Side-chain swaps in a minibinder against an Oxalobacteraceae restriction endonuclease

Target restriction endonuclease: MSLKKLRQLRRQAFEKQNHLCYYCKLPMWEQDQQQFARGQGVPARLVKYGRCTAEHLVARKDGGRDLPENIVAACLWCNASRHRGRQHCAPDPTAYKTRVSQLVGQGIWHPVIASKLARALT

Starting binder: MLSKKEKLEELLKELSKIDDELYEVSEKYEKYVEEGNDYSEESYKIADEFSKLQQKYIKVFAKYVKLIKQ

Here is the predicted structure of the unmutated complex.
């Protein structure tokens, strides 16, 4: 298994998803974080949480493979939250997506959303 | 007895503290993801720490938003 193949699958998913995270639907970036920060009005410190990652719908620890049907693009924030600890199975992708969508709708999931909400309330 | 302004300042201070911890742990996790090592025992431990900090941040921020809207 090559890192090159995984990055290719990630790029394909990123483009197919119009640069939006599979779970939270927020914009992501792959290479130019400075342009992303400027374009999205996001403080430089928070830009990293929008970084595009290769997201395994069935986690590797659960037997998931590096195949187009198993790889989507998800932001660093959503990816890390889903793949915690070896002793825990990753939550079902559909259930996780629903949970994330609810929290995003409440404005309390992602630091980027929190930052924008704080500025609007000032 | 704390005023609304003082309560908001306390919450922002707590968020800043969590944000510093989040930044450090996210740097480590991002490195593993970039290197294709996001399936290692080390990466699982870092992801667990990251997730715990994410939950803490979300909880405190929800309090902040609720208080702002009062």

The structures and every effect on binding below were predicted by a model, not measured.

The first trial, D20Y in the binder's first helix, was predicted to be harmless. The aspartate had formed a salt bridge with the target's R45, which tyrosine only grazed, so that charge pair seemed dispensable. The starting binder remained the working design.

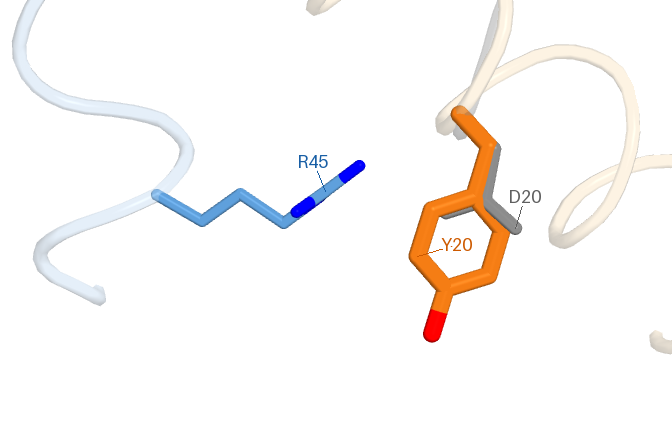
D20Y beside the target's R45, with the old side chain gray, the new one orange and target residues blue. Each close-up shows one of several predicted models, with close polar atoms joined by dashes; a bond that most other predictions lack is treated as absent in the text.

D20E+E27Y+E34D+Y39I, spanning the first helix and the connecting loop, made binding about as likely by the model and was not kept. Positions 20 and 27 gave up salt bridges to the target's R45 and K48. The shorter D34 still paired with the target's R51 but lost its hydrogen bond to R7, while I39 lay against R60 and K61. Gains and losses may have cancelled.

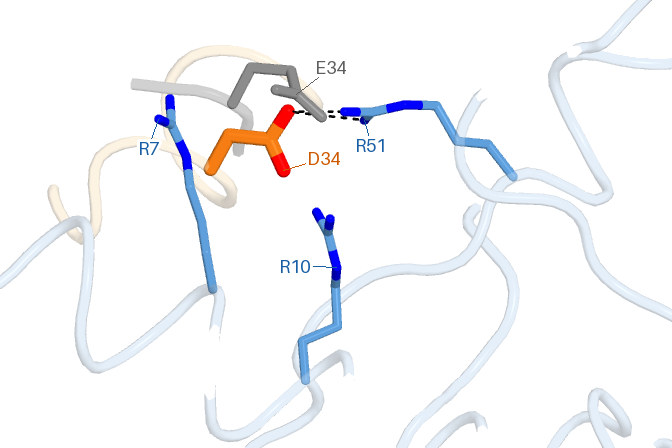
E34D with the target's R7, R10 and R51.

With D19S, in the first helix, the prediction hardly moved, and the working design stood. Serine traded a salt bridge with the target's R45 for faint contact with R45, L46 and Y49, suggesting that the charge had contributed little.

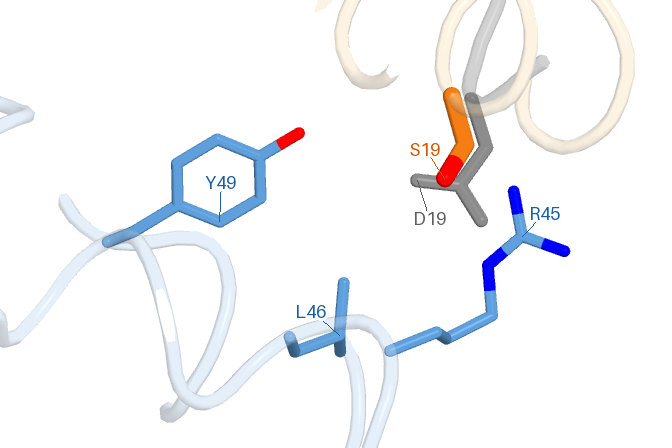
D19S with the target's R45, L46 and Y49.

With D19L, the binder was far more likely to bind, by the model. Leucine replaced the same salt bridge with packing against the target's R45 and L46, and the binder's S16 began hydrogen bonding to R45. Arginine has a long nonpolar stem, which together with L46 probably suited a hydrophobic partner better than an acid. This became the working design.

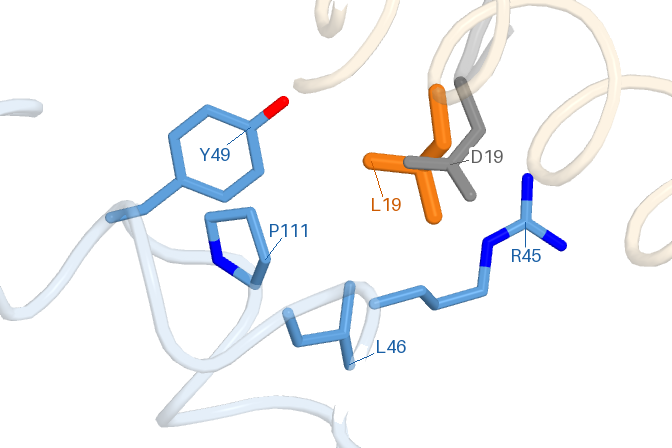
D19L with the target's R45, L46, Y49 and P111.

S51G, in the second helix, had no real predicted effect and was set aside. Serine had rested against the target's R84, and glycine scarcely reached it, so this contact appeared to matter little.

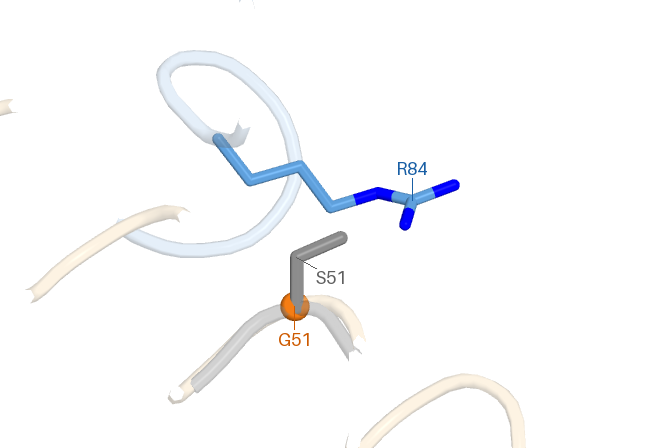
S51G with the target's R84.

Y29F+E30A+N37P+Y39M, in the first helix and loop, was predicted to be very harmful. F29 still covered the target's L76 and A80 but had no hydroxyl to bond with N79, and A30 lost the salt bridges to K48 and R51. M39 gave up the tyrosine's hydrogen bond to the target's H56 and its broad contact with H56, A59, R60 and H83. P37 added a backbone hydrogen bond to R60. The set was dropped, and no single swap could be blamed from this trial.

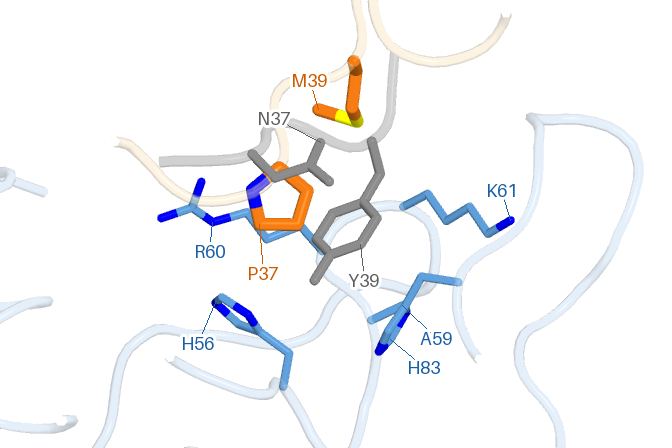
Y39M and N37P with the target's H56, A59, R60, K61 and H83.

After E35D+D38K+V65T+I68M, the model made the binder less likely to bind, and the set was discarded. Reversing the charge at loop position 38 removed a salt bridge to the target's R60. Near the end of the second helix, T65 still met the target's I108, but with a more polar side chain. Either could have contributed, while positions 35 and 68 made little or no contact before or after.

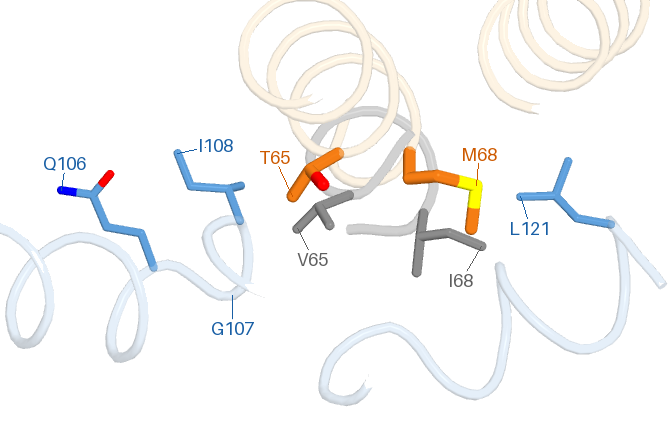
V65T and I68M with the target's Q106, G107, I108 and L121.

D48G, in the second helix, was predicted to be harmless but was not adopted. The aspartate had only skimmed the target's R84 and G85, and glycine still skimmed R84, so there was probably little to lose.

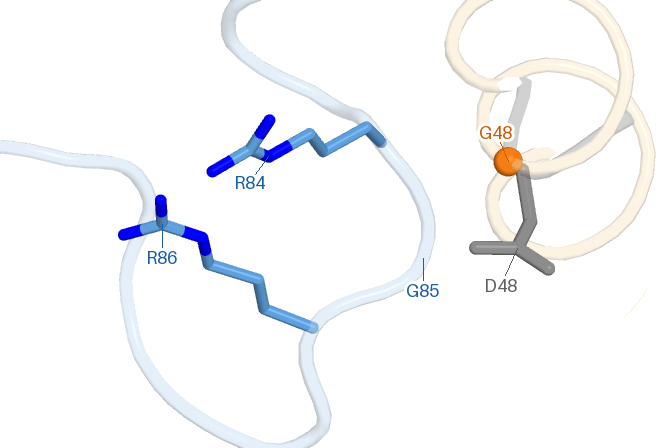
D48G with the target's R84, G85 and R86.

E30D, in the first helix, left the binder much less likely to bind, by the model, and was rejected. Aspartate kept the salt bridges to the target's K48 and R51 but no longer nestled against R51 and L76. Charge alone was apparently insufficient, and glutamate's extra methylene probably supplied useful reach and packing.

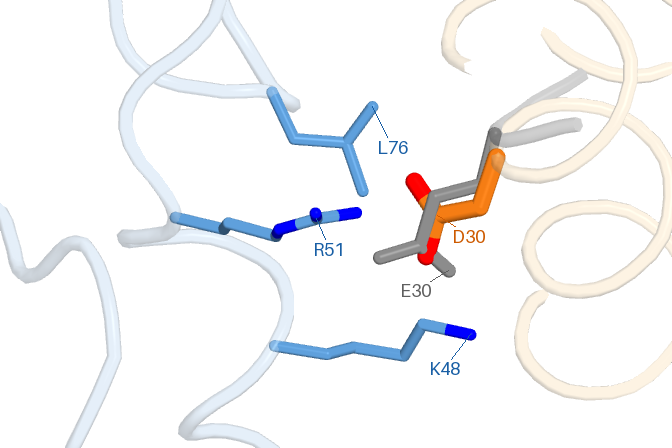
E30D with the target's K48, R51 and L76.

For L19Y, the predicted effect was strongly harmful, so leucine stayed. Tyrosine still met the target's R45 and L46 and extended to P111. Elsewhere some contacts formed, while the binder's F50 and A62 parted from the target's L76 and I108. The ring may have been too bulky for the helices to sit as before.

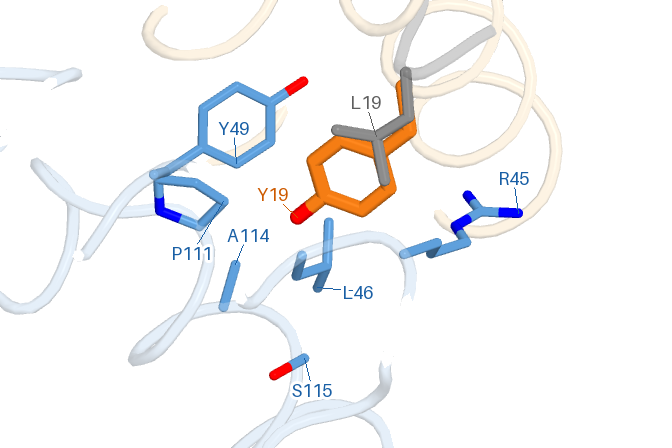
L19Y with the target's R45, L46, Y49, P111, A114 and S115.

F50Y, in the second helix, made binding far less likely in the model and was not retained. Phenylalanine had sat among the target's Y49, L76, W77 and A80, and tyrosine kept all but W77. Its hydroxyl may have fitted poorly in this largely nonpolar patch.

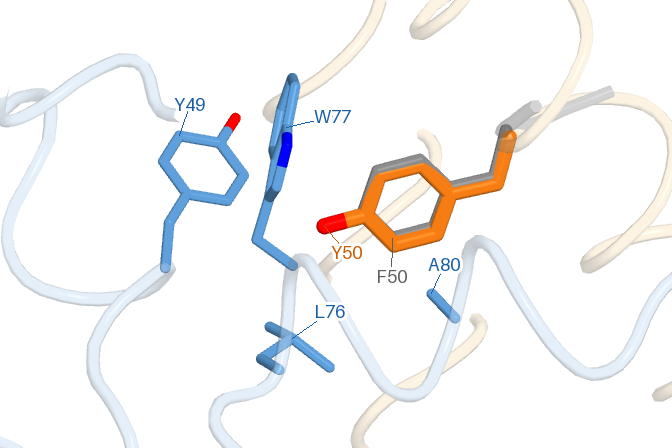
F50Y with the target's Y49, L76, W77 and A80.

The first-helix swap S16P was predicted to do severe harm and was dropped. Serine's hydrogen bonding to the target's R45 gave way to a glancing contact. Proline also lacks a backbone NH and tends to kink helices, which may have added to the cost.

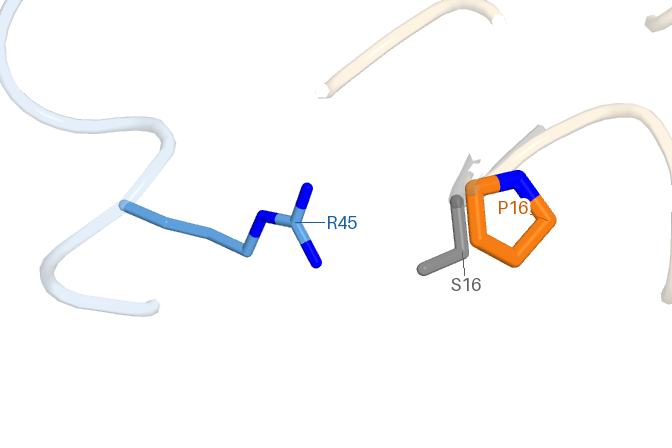
S16P with the target's R45.

By the model, Y39L in the loop made the binder less likely to bind, and tyrosine stayed. Leucine touched the target's R60 and K61 but lost the hydrogen bond to H56 and the contact with A59 and H83. Isoleucine had been tolerated in an earlier combination, but in the starting binder the tyrosine leaned only on R60, so it may have had less to lose.

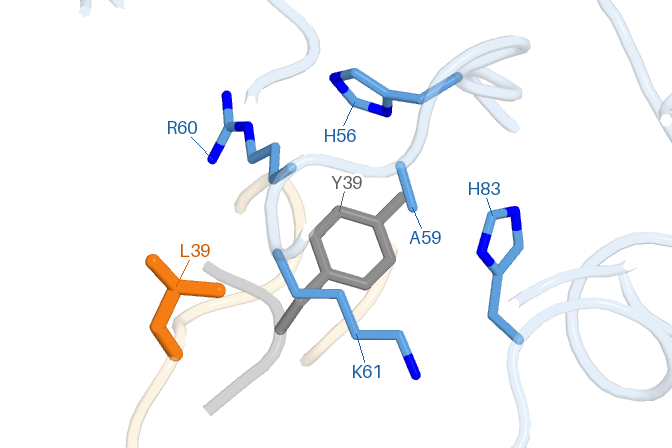
Y39L with the target's H56, A59, R60, K61 and H83.

F50M came out harmless in the prediction, and the working design was unchanged. Like tyrosine, methionine kept the target's Y49, L76 and A80 and lost W77. Losing W77 was therefore unlikely to explain tyrosine's result, and a nonpolar side chain that fitted seemed to matter more than a ring.

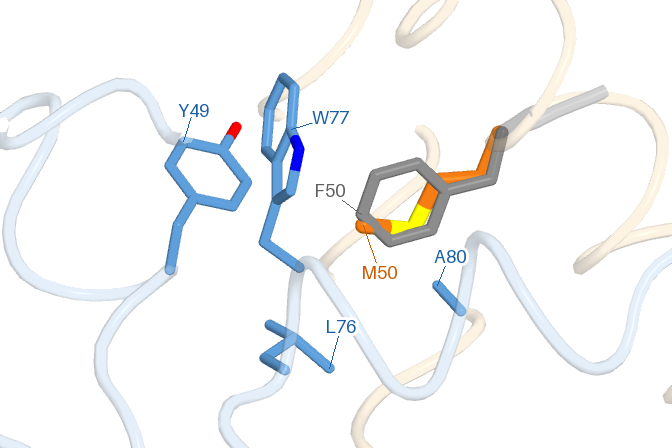
F50M with the target's Y49, L76, W77 and A80.

V65S, late in the second helix, was predicted to be harmful and was not kept. Valine had pressed against the target's I108, whereas the small, polar serine only brushed I108 and Q106. The likely cost was the lost hydrophobic contact.

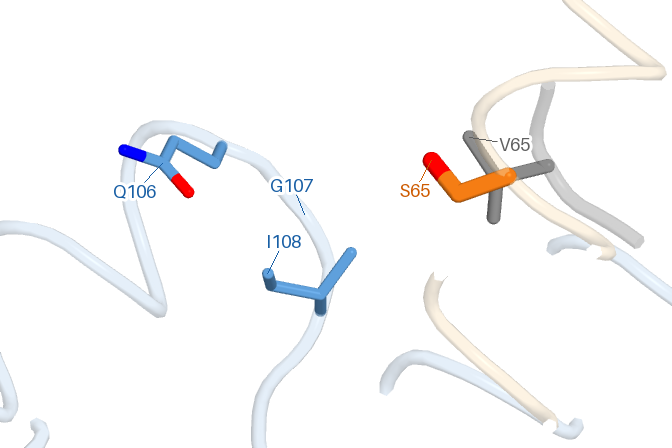
V65S with the target's Q106, G107 and I108.

Y29M, in the first helix, lowered the modelled likelihood of binding and was discarded. Methionine covered the target's L76 and A80 but could not replace tyrosine's hydrogen bond to N79. The earlier phenylalanine had lost that bond too, pointing to a role for the hydroxyl.

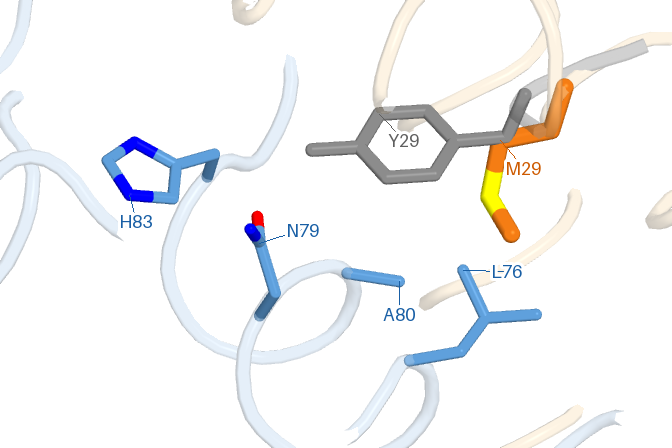
Y29M with the target's L76, N79, A80 and H83.

S26A+N37E+F61I+I68K, spread over both helices and the loop, was predicted to be helpful. A26 exchanged a hydrogen bond to the target's K48 for snug contact with K48 and Y49, and I61 met I108 and A114 as phenylalanine had. E37 made no lasting contact, and K68 just reached the target's L117. The binder's L12, L19 and Y23 gained packing against the target's A118, P111 and R45, respectively. The helices may have seated better, though no swap could be credited alone. A backbone hydrogen bond from the binder's Y44 to the target's G85 vanished, as in many harmful trials, so its loss alone was unlikely to explain those. This became the working design.

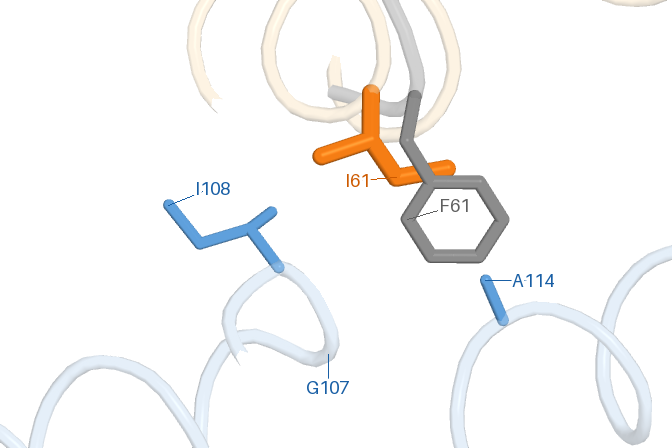
F61I with the target's G107, I108 and A114.

D48H left binding about as likely, by the model, and was not carried forward. Histidine, like aspartate and glycine, only grazed the target's R84, consistent with a tolerant position at the interface's edge.

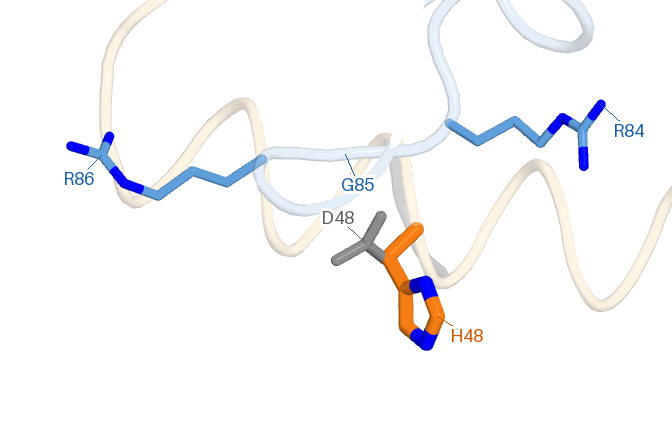
D48H with the target's R84, G85 and R86.

L19K+A26Q+A62N+Y64I, across both helices, was predicted to be highly harmful and was rejected. The model could not place this binder reliably, so its new contacts were unknown. The old side chains at 19, 26, 62 and 64 had packed against the target, including L46, Y49, I108 and A118, respectively. Lysine beside the target's R45 could have been repelled, and the new amides may have suited nonpolar surfaces poorly, but these effects could not be separated.

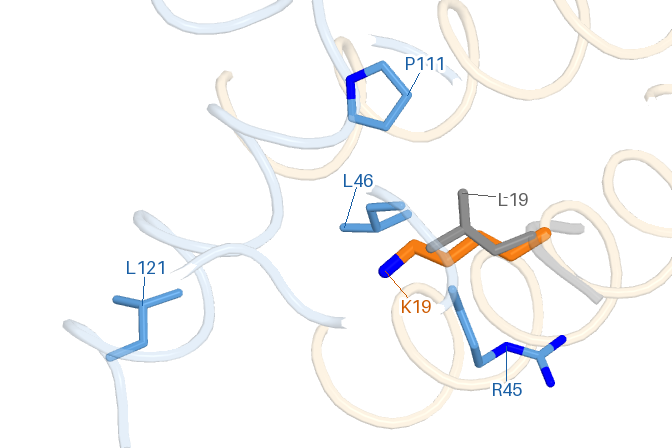
L19K with the target's R45, L46, P111 and L121.

The best design overall carried D19L+S26A+N37E+F61I+I68K and was far more likely to bind than the starting binder, by the model, with a confidently predicted interface.

Final binder: MLSKKEKLEELLKELSKILDELYEVAEKYEKYVEEGEDYSEESYKIADEFSKLQQKYIKVIAKYVKLKKQ

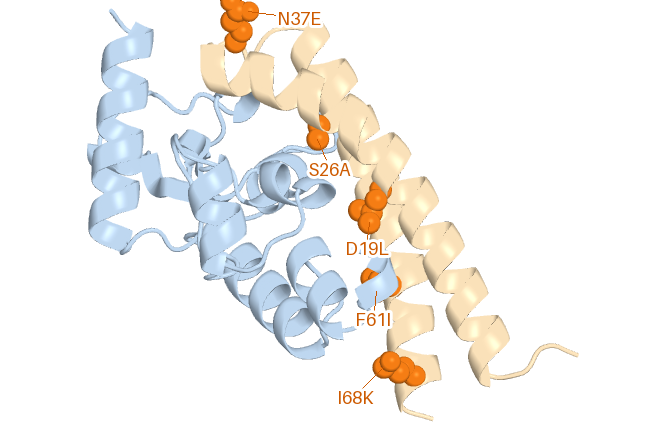
The final complex, with the target pale blue, the binder pale orange and side chains that differ from the start as orange spheres.

For this target, the predictions favored nonpolar side chains of the right size: leucine at binder position 19 against the target's R45 and L46, phenylalanine or methionine at 50 against Y49, L76 and A80, and valine at 65 against I108. They also favored particular polar partners: serine at 16 for the target's R45, tyrosine at 29 for N79, and glutamate at 30 for K48 and R51. Tyrosine was preferred at 39 when it reached the target's H56, though in the final complex it lay only against R60. Alanine at 26 and isoleucine at 61 were supported only as part of a group, and positions 20, 48 and 51 tolerated the swaps tried.

The predictions argued against tyrosine at 19 or 50, proline at 16, methionine at 29, a shorter acid at 30 and serine at 65. Although the target's surface was rich in arginine and lysine, the model favored close fit over simply supplying an opposite charge.